# Nanobody mutations against MCM-like protein MJ0961

The target is MCM-like protein MJ0961 from Methanocaldococcus jannaschii.

Target sequence: RNEELIETLNELGRKKNIIDILSNYLISQIKGYELVKKAIFLQQIKGAFKFLPDGTPLRRDSHILLITDPGIGKSTMLRRIARLFPQNAYASVTTATGGGLTAIVTREATEIGDGWVVKPGVFVRANEGTACIDELTVDKNVMKYILEAMESQTIHVNKGGINVKLPARCAVLAACNPKRGRFDRNLTVIEQIDIPAPLLSRFDLIFPLMDKPNRKSDEEIAEHILNTHIETATKDYKILGAIDIDGITVDEKLLKYYIIYARSCAYIEENQDLYLGEFDETKLIMPYLTDKAKKMIKKYYLEMRKLGEGDNPIPITARQLEAIIRIAEMHAKARLSDKVEDVDAEVAISIIDDCLKQVAYD

Starting nanobody, numbered sequentially along the chain: EVQLVESGGGVVQPGGSLRLSCAASGFTFSSYTLYWYRQAAGIERELIASIDTGGSTNYVDSVKGRFTISRDNSENTMYLQMNSLRAEDTGLYYCATDYYDFLTGSEYDYWGQGTLVTVSS

Structure prediction before any mutation:
Amino acid sequence: RNEELIETLNELGRKKNIIDILSNYLISQIKGYELVKKAIFLQQIKGAFKFLPDGTPLRRDSHILLITDPGIGKSTMLRRIARLFPQNAYASVTTATGGGLTAIVTREATEIGDGWVVKPGVFVRANEGTACIDELTVDKNVMKYILEAMESQTIHVNKGGINVKLPARCAVLAACNPKRGRFDRNLTVIEQIDIPAPLLSRFDLIFPLMDKPNRKSDEEIAEHILNTHIETATKDYKILGAIDIDGITVDEKLLKYYIIYARSCAYIEENQDLYLGEFDETKLIMPYLTDKAKKMIKKYYLEMRKLGEGDNPIPITARQLEAIIRIAEMHAKARLSDKVEDVDAEVAISIIDDCLKQVAYD
Amino acid sequence: EVQLVESGGGVVQPGGSLRLSCAASGFTFSSYTLYWYRQAAGIERELIASIDTGGSTNYVDSVKGRFTISRDNSENTMYLQMNSLRAEDTGLYYCATDYYDFLTGSEYDYWGQGTLVTVSS
């Protein structure tokens, strides 16, 4: 059985367009937005596990911010991702507290007195997974807790004799509306973002999603919504919406297996011995950056830095370079490759370039 | 200014019922865990029930099945429904809340003045 599953997963990985197919399947409730769906799918794959010589892990997660007009389906996307894995979590800032996002420390009664109990918040529950944060800009006080959690990736609790550090190493998928509730076409995207610069800089990818009138797109969206209601009304005890890819039936379960298989790099034969014996994650083999991919990424970074020369302060920094590398690693893993090649770099650059052009120059 | 004001205490026969209320003001009620404590004569206060921000409850064994804690965030009020009362339930009942700010490490404890419950023939 496990051998048959691995053969199936490897066969899927050889399909040229597998990433496009799986990303659309992952978020099948919403029509369109293929680049956003791809970014979110790659986020679930995660970047390469890499460590500094002292054993400190390097960040492998990319953070995504969706800034949308009402009715686009941002909450649907976030809730879908939150349900994907047990270690993914969802919160809306409208109902969240700082403690609900980080940690709540309460007393609970016992027959011998009371005791302090630490209840993990969303960022702690999402450790090694994805924290889906909806309505990010509704409460500015709550933003402070989000920024701290993203910066430190730990939650320190020192109360009632409890002194613990709770890990909160998670990817963030966040969503909000523009300052005025919807995009104003007379303003740039950047002018309409109501997020302090320190927090905004933590997001590798910022996607503005505007509700533009388009008769063909509106018809496709309406048909998709109607078909979804028909399918859910006929659903019984089975998962509907499985797709066929060249004779392979892909359902929710197989999608999850594929993501884990790619994320763990278990498709790399050298790693299989590590999972059978003494496991040391610092010895995992990860896709490596080929010279061709490195040169392509470096060229793009330097070109974007040149565009920022003069009086125009372009925010292209080493963070963006690292983000491009992480996304290229995610793409290589998603196609089950042991190498980060020029095709991976092209996709990573395309995603970053599209985000930058929409936010900074549009 | 933070205030917690208990009400609903009184004298009741064994086997009877009382409903205590705790009206809160001066803070964001929905963000805090709420507690009922009781203190019998000559005994230290004991925590008997708690309800967190998500509505999850906890009770000391001696009151399980008899007492029910609840909260109404729209009215900033916490309740304790006490059924099947016993003589040993007699005491001063306090509502309380505490707060821990993970960003600053600040802790705040707030207490009401208490309401007296007497269970006697």

All structures and effects described here come from computational predictions of the complex, not from measurements.

## Step 1: S56D

The predicted interface with the target after S56D is plausibly as stable as before. S56, in the binder's CDR2, has no consistent partner, and the aspartate only grazes target K119. The charges are complementary, but the contact may be too marginal to matter, especially as binder D52 already forms a salt bridge with that lysine. The starting design remains the template, the best design so far and the base for the next step.

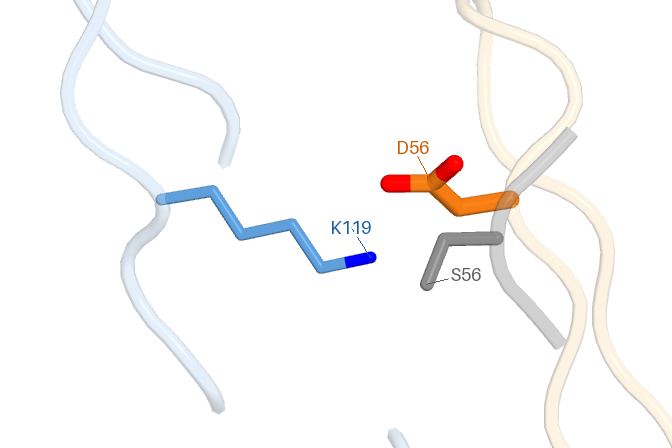
S56D beside target K119, with the old side chain in gray, the new one in orange and the target in blue. Here and below, any dashes link polar atoms that lie close in one sampled model; the description keeps to bonds found in a majority of the models.

## Step 2: Y108F

The modelled grip of the Y108F variant on the target loosens sharply. Binder Y108, in CDR3, makes no lasting contact with the target, yet without its hydroxyl the nanobody can no longer be placed with confidence. The contacts do not explain this, although the hydroxyl might help hold CDR3 in shape. The template keeps tyrosine.

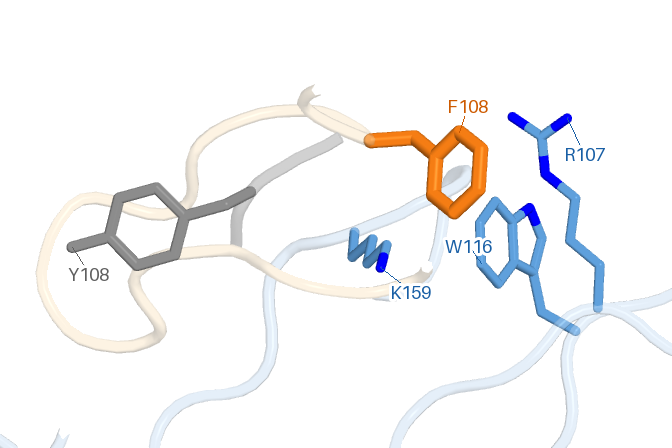
Y108F with target R107, W116 and K159, with the old binder superimposed on the new pose.

## Step 3: T33S and S56D

Status of T33S with S56D: predicted affinity improves over the template. In CDR1, serine lies against target T106 just as threonine does, despite lacking the methyl group. Binder D56 again only skims target K119, while binder Y37 gains a hydrogen bond to target D114.

Since S56D alone is neutral, the gain appears to need T33S, either by itself or together with the aspartate. The smaller side chain may let the binder settle a little differently. Both mutations enter the template.

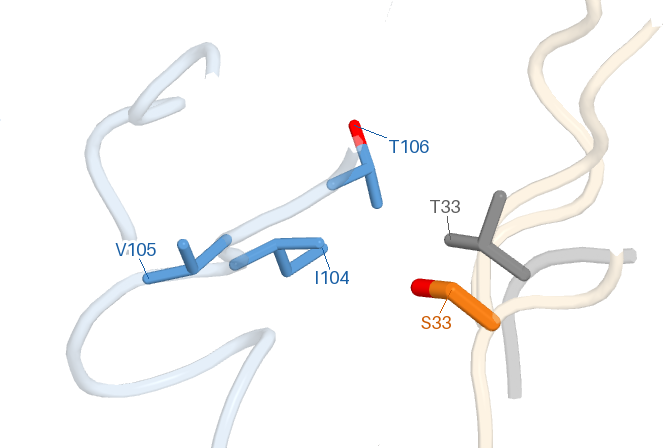
T33S next to target I104, V105 and T106.

## Step 4: S31D, S33T and D61K

Annotation for S31D, S33T and D61K: probably affinity-reducing in the prediction. In CDR1, position 31 goes from no regular contact to a faint one with target T97, and the restored threonine at 33 still rests on target T106. In the framework, D61K removes a negative charge from beside target E111, but the lysine finds no stable partner.

Relieving that repulsion would normally be expected to help, so the contacts offer no clear cause. Undoing T33S may contribute. The template is unchanged.

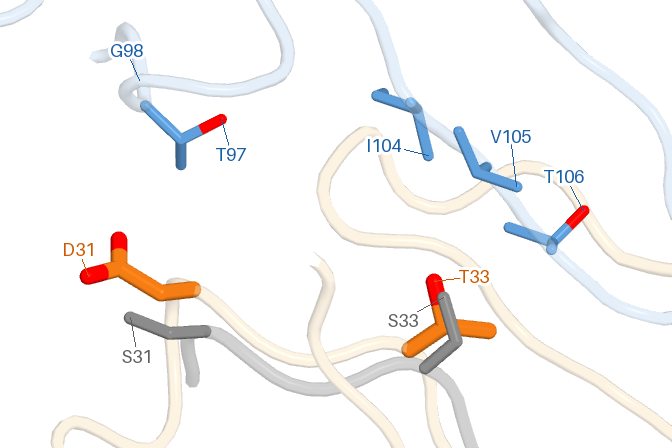
S33T and S31D with target T97, G98 and I104 to T106.

## Step 5: S31D, S33T and G54Y

After S31D, S33T and G54Y, the computed interface is plausibly more stable. The CDR1 mutations behave as in step 4, with D31 brushing target T97 and T33 lying on target T106. In CDR2, a glycine with no steady partner becomes a tyrosine that sits against target G100 and I104 and hydrogen bonds to the G100 backbone. Hydrogen bonds from binder Y37 to target D114 and from binder S50 to the target R107 backbone disappear.

Glycine leaves the target's backbone exposed, which suits a flat ring with a polar tip. G54Y is therefore the likeliest source of the gain, though it is not isolated, since this variant also lacks the D61K of step 4. All three mutations are carried forward.

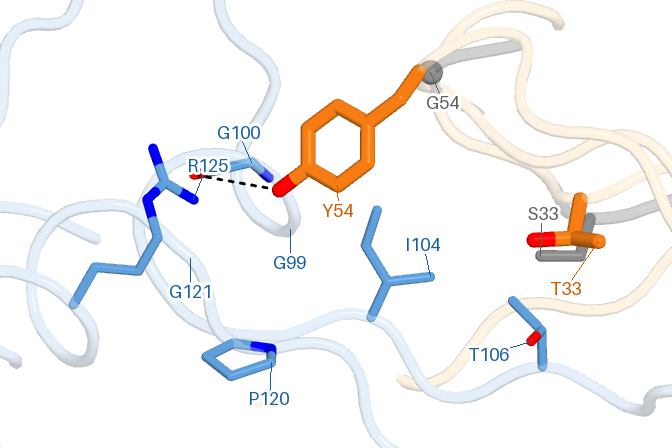
G54Y and S33T with target G99, G100, I104, T106 and P120.

## Step 6: D61K, F102W and Y110S

With D61K, F102W and Y110S, the binder's predicted grip probably loosens. In CDR3, F102 leans on target I155, whereas the larger tryptophan also reaches target T102, Y145 and E148 and hydrogen bonds to T102. D61K again removes the like charge near target E111 without adding a contact, and binder position 110 has no regular partner as either tyrosine or serine. Binder Y99 loses its hydrogen bond to target Y145.

The tryptophan's extra contacts look favorable, so the cost may lie elsewhere, perhaps in removing a ring that supports the end of CDR3. The template stays as it is.

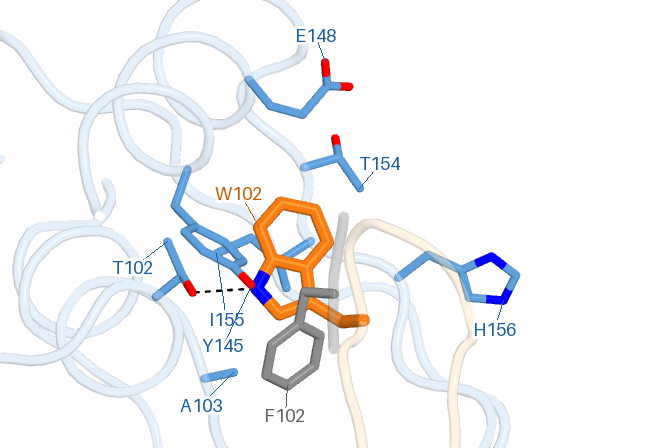
F102W among target T102, A103, Y145, E148 and I155.

## Step 7: D61K, S106T and Y110S

Status of D61K, S106T and Y110S: computed affinity is diminished versus the template. This happens even though binder K61 turns the repulsion with target E111 into a salt bridge. Neither CDR3 position, 106 or 110, engages the target before or after mutation.

Elsewhere, binder D31 settles on target T97 and binder E107 hydrogen bonds to the target G160 backbone. However, binder Y54 loses its hydrogen bond to target G100, and binder Y99 and D101 lose theirs to target Y145. Residues outside the interface may thus influence how the binding loops sit. None of these mutations is kept.

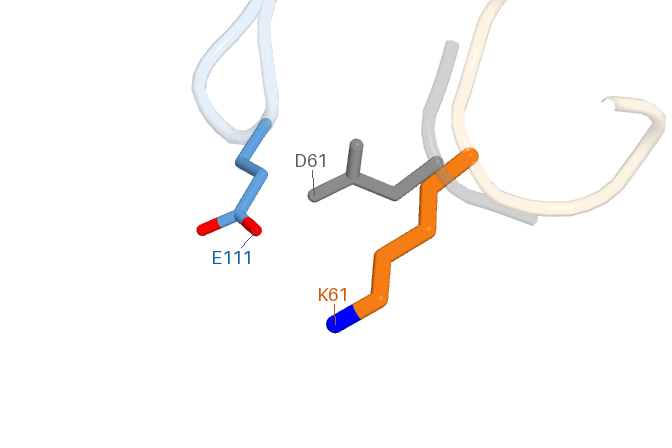
D61K and target E111.

## Step 8: T53Q, D61K and S106T

Annotation for T53Q, D61K and S106T: predicted to be affinity-neutral. In CDR2, T53 only just reaches target T97 and I104, while the longer glutamine lies against both and hydrogen bonds to T97. Binder K61 grazes target E111, binder position 106 stays unengaged, and binder D31 gains contact with target T97.

These gains may be offset in CDR3, where Y99 and D101 lose their hydrogen bonds to target Y145 and F102 leaves target I155. The template does not change.

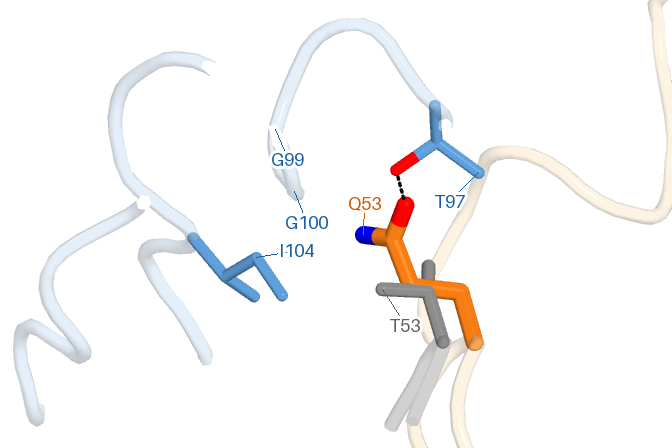
T53Q with target T97, G99, G100 and I104.

## Step 9: Y32H, D61K and S106T

The modelled interface after Y32H, D61K and S106T is plausibly as stable as the template's. Neither position 32 in CDR1 nor position 106 in CDR3 holds a target contact with its old or new side chain. Binder K61 forms the salt bridge with target E111, and binder D31 rests on target T97. Meanwhile, binder Y99 loses its hydrogen bond to target Y145, and binder E107 no longer lies against target K159.

Once more the new charge pair comes with no net benefit, and the template is retained.

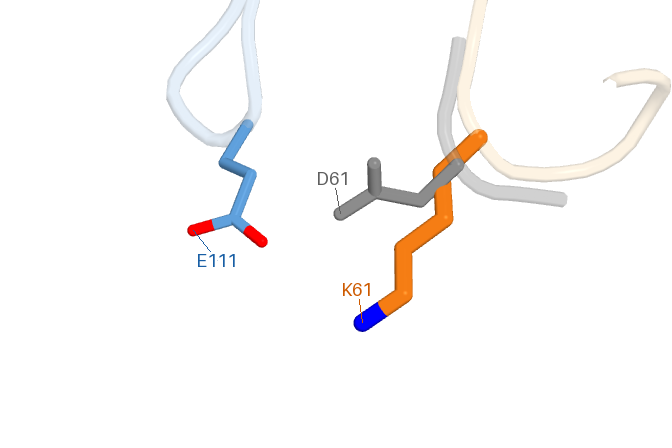
D61K shown with target E111.

## Step 10: T33Q, D61K and S106T

The expected grip of the T33Q, D61K and S106T variant neither tightens nor loosens. Glutamine at CDR1 position 33 keeps threonine's contact with target T106, extends to target I104 and hydrogen bonds to the target V105 backbone. Binder K61 lies against target E111, while binder position 106 remains free.

Binder Y35 and S50 gain hydrogen bonds to target T106 and the target R107 backbone, respectively, and binder Y54 switches its backbone partner from target G100 to G99. The added polar contacts may only repay the cost of displacing water. These mutations are not carried forward.

Steps 8 to 10 all share D61K and S106T with step 7 but avoid its decline, which points to Y110S as the likely liability there.

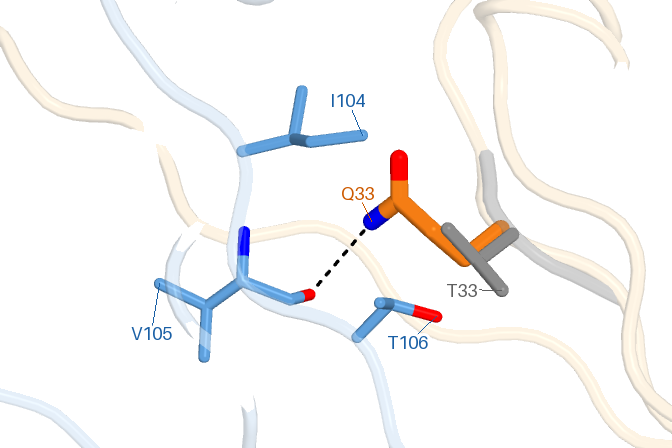
T33Q alongside target I104, V105 and T106.

## Step 11: S30R, D61K, Y99T, F102W and Y110H

Status of these five mutations: predicted affinity is slightly improved over the template. In CDR1, S30 only brushes target T97, whereas the long, positive arginine forms a salt bridge with target D139. Binder K61 replaces the like charge near target E111 with a glancing contact.

In CDR3, W102 keeps phenylalanine's contact with target I155, spreads across target T102, A103, Y145 and E148, and hydrogen bonds to T102. Y99T gives up hydrogen bonds to target Y145 and K159 for light contact with target V105 and W116. Binder Y100 now lies against those last two residues instead of target N158, perhaps using room freed by its smaller neighbor. Binder D101 gains packing with target Y145, binder E107 loses packing with target K159, and binder position 110 still has no partner.

No single mutation can take the credit, and all five enter the template.

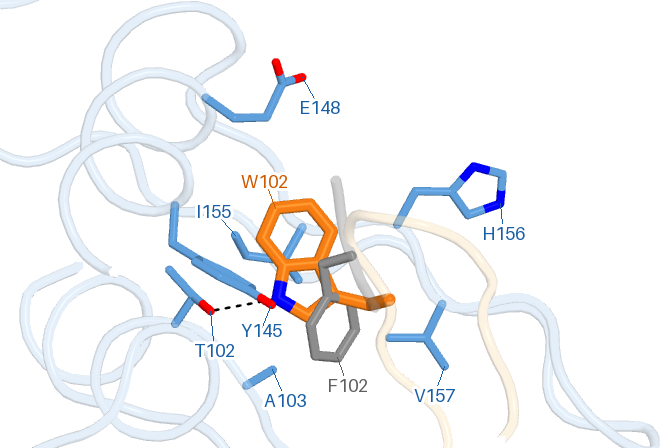
F102W with target T102, A103, Y145, E148 and I155 to V157.

## Step 12: Y35W

Annotation for Y35W: strongly affinity-reducing, as modelled. At this CDR1 position, both side chains lie against target R107 and hydrogen bond to its backbone. The differences appear in other binder residues. L47 comes away from target R107, while N58 loses its packing with target E108 and its hydrogen bond to the target A109 backbone. Binder D52 also ends up near the like charge of target E108.

A new hydrogen bond from binder N58 to target E108 and closer contact between binder K61 and target E111 do not compensate. The bulkier indole probably disturbs the fit along this target strand. The template keeps Y35.

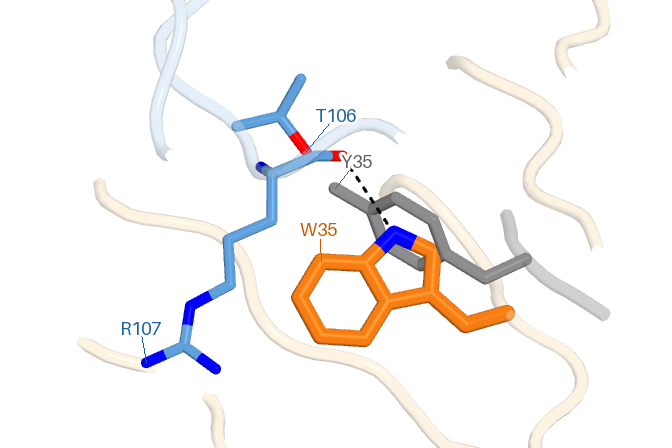
Y35W beside target T106 and R107.

## Step 13: T99H and D109Q

Following T99H and D109Q, the predicted interface is plausibly no more or less stable. Both mutations are in CDR3. Histidine loses threonine's light touch on target V105 and W116, and position 109 has no consistent partner either way.

Binder Y100 shifts its packing from target W116 back to N158, and binder E107 again rests on target K159. Binder L47 and Y54 lose contact with target A109 and I104, respectively. The exchanges appear to balance, and the template stands.

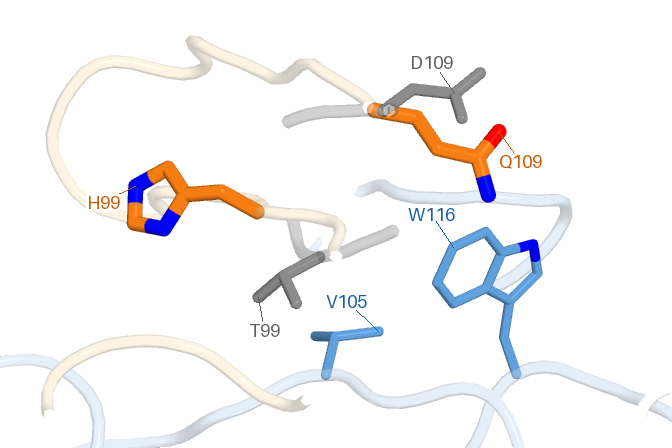
T99H and D109Q with target V105 and W116.

## Step 14: N58V, Y100E and W102Y

The computed grip of the N58V, Y100E and W102Y variant loosens greatly, and the pose shifts. In CDR2, valine touches target E108 and A109 but cannot make asparagine's hydrogen bond to the A109 backbone. In CDR3, Y100E removes a ring that covers target V105, W116 and K159, along with a hydrogen bond to the target N158 backbone. The glutamate merely skims target N141. Binder Y102 still hydrogen bonds to target T102 and touches Y145, but trades target A103, E148 and I155 for G98, G99 and V142.

Binder D98 and T99 pick up target K159, but binder D31 approaches the like charge of target D139, and binder Y54, V60 and D101 all lose contacts. Putting a charge where a ring meets a largely nonpolar patch is a plausible cause, although the mutations are not tested separately. The template is kept.

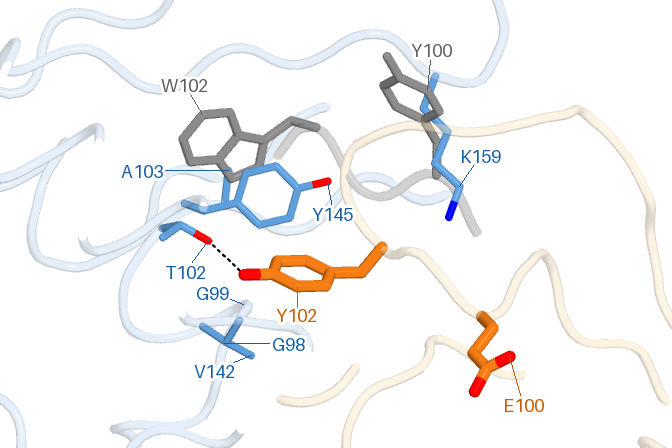
W102Y and Y100E with target G98, G99, T102, V142, Y145 and K159, with the old binder superimposed on the new pose.

## The resulting design

The best design is the template from step 11, which differs from the start by S30R, S31D, G54Y, S56D, D61K, Y99T, F102W and Y110H. It is predicted to bind far better than the starting nanobody, with moderate confidence in the modelled interface.

Final sequence: EVQLVESGGGVVQPGGSLRLSCAASGFTFRDYTLYWYRQAAGIERELIASIDTYGDTNYVKSVKGRFTISRDNSENTMYLQMNSLRAEDTGLYYCATDTYDWLTGSEYDHWGQGTLVTVSS

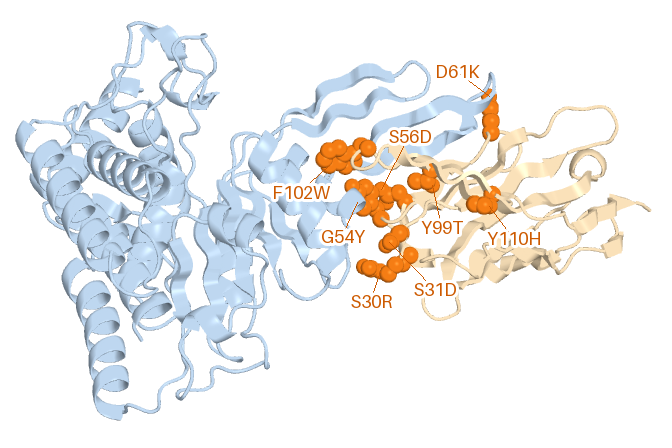
The whole final complex, with the target in pale blue, the binder in pale orange and side chains that differ from the start as orange spheres.

## What the predictions favor

The predictions favor aromatic side chains that can also hydrogen bond. Binder Y54 sits at target G100 and I104, binder Y100 covers target V105, W116 and K159, and binder W102 spans target T102, Y145, E148 and I155, flanked by binder D101 and L103. The evidence for each ring comes from combined mutations. Complementary charges complete the site, with binder R30, D52, D98 and E107 pairing with target D139, K119, R107 and K159, respectively.

Along the target strand from T106 to A109, the favored binder keeps tyrosine at 35, a nonpolar leucine at 47 and a hydrogen-bonding asparagine at 58. Binder position 33 accepts several polar side chains, and reversing the charge at 61 shows no clear benefit.

The changes to avoid in the binder are tryptophan at 35, phenylalanine at 108, the combination of N58V, Y100E and W102Y, and probably serine at 110. Positions 108 and 110 have no steady partner on the target, yet the predictions favor keeping tyrosine at the first and appear to prefer a ring at the second.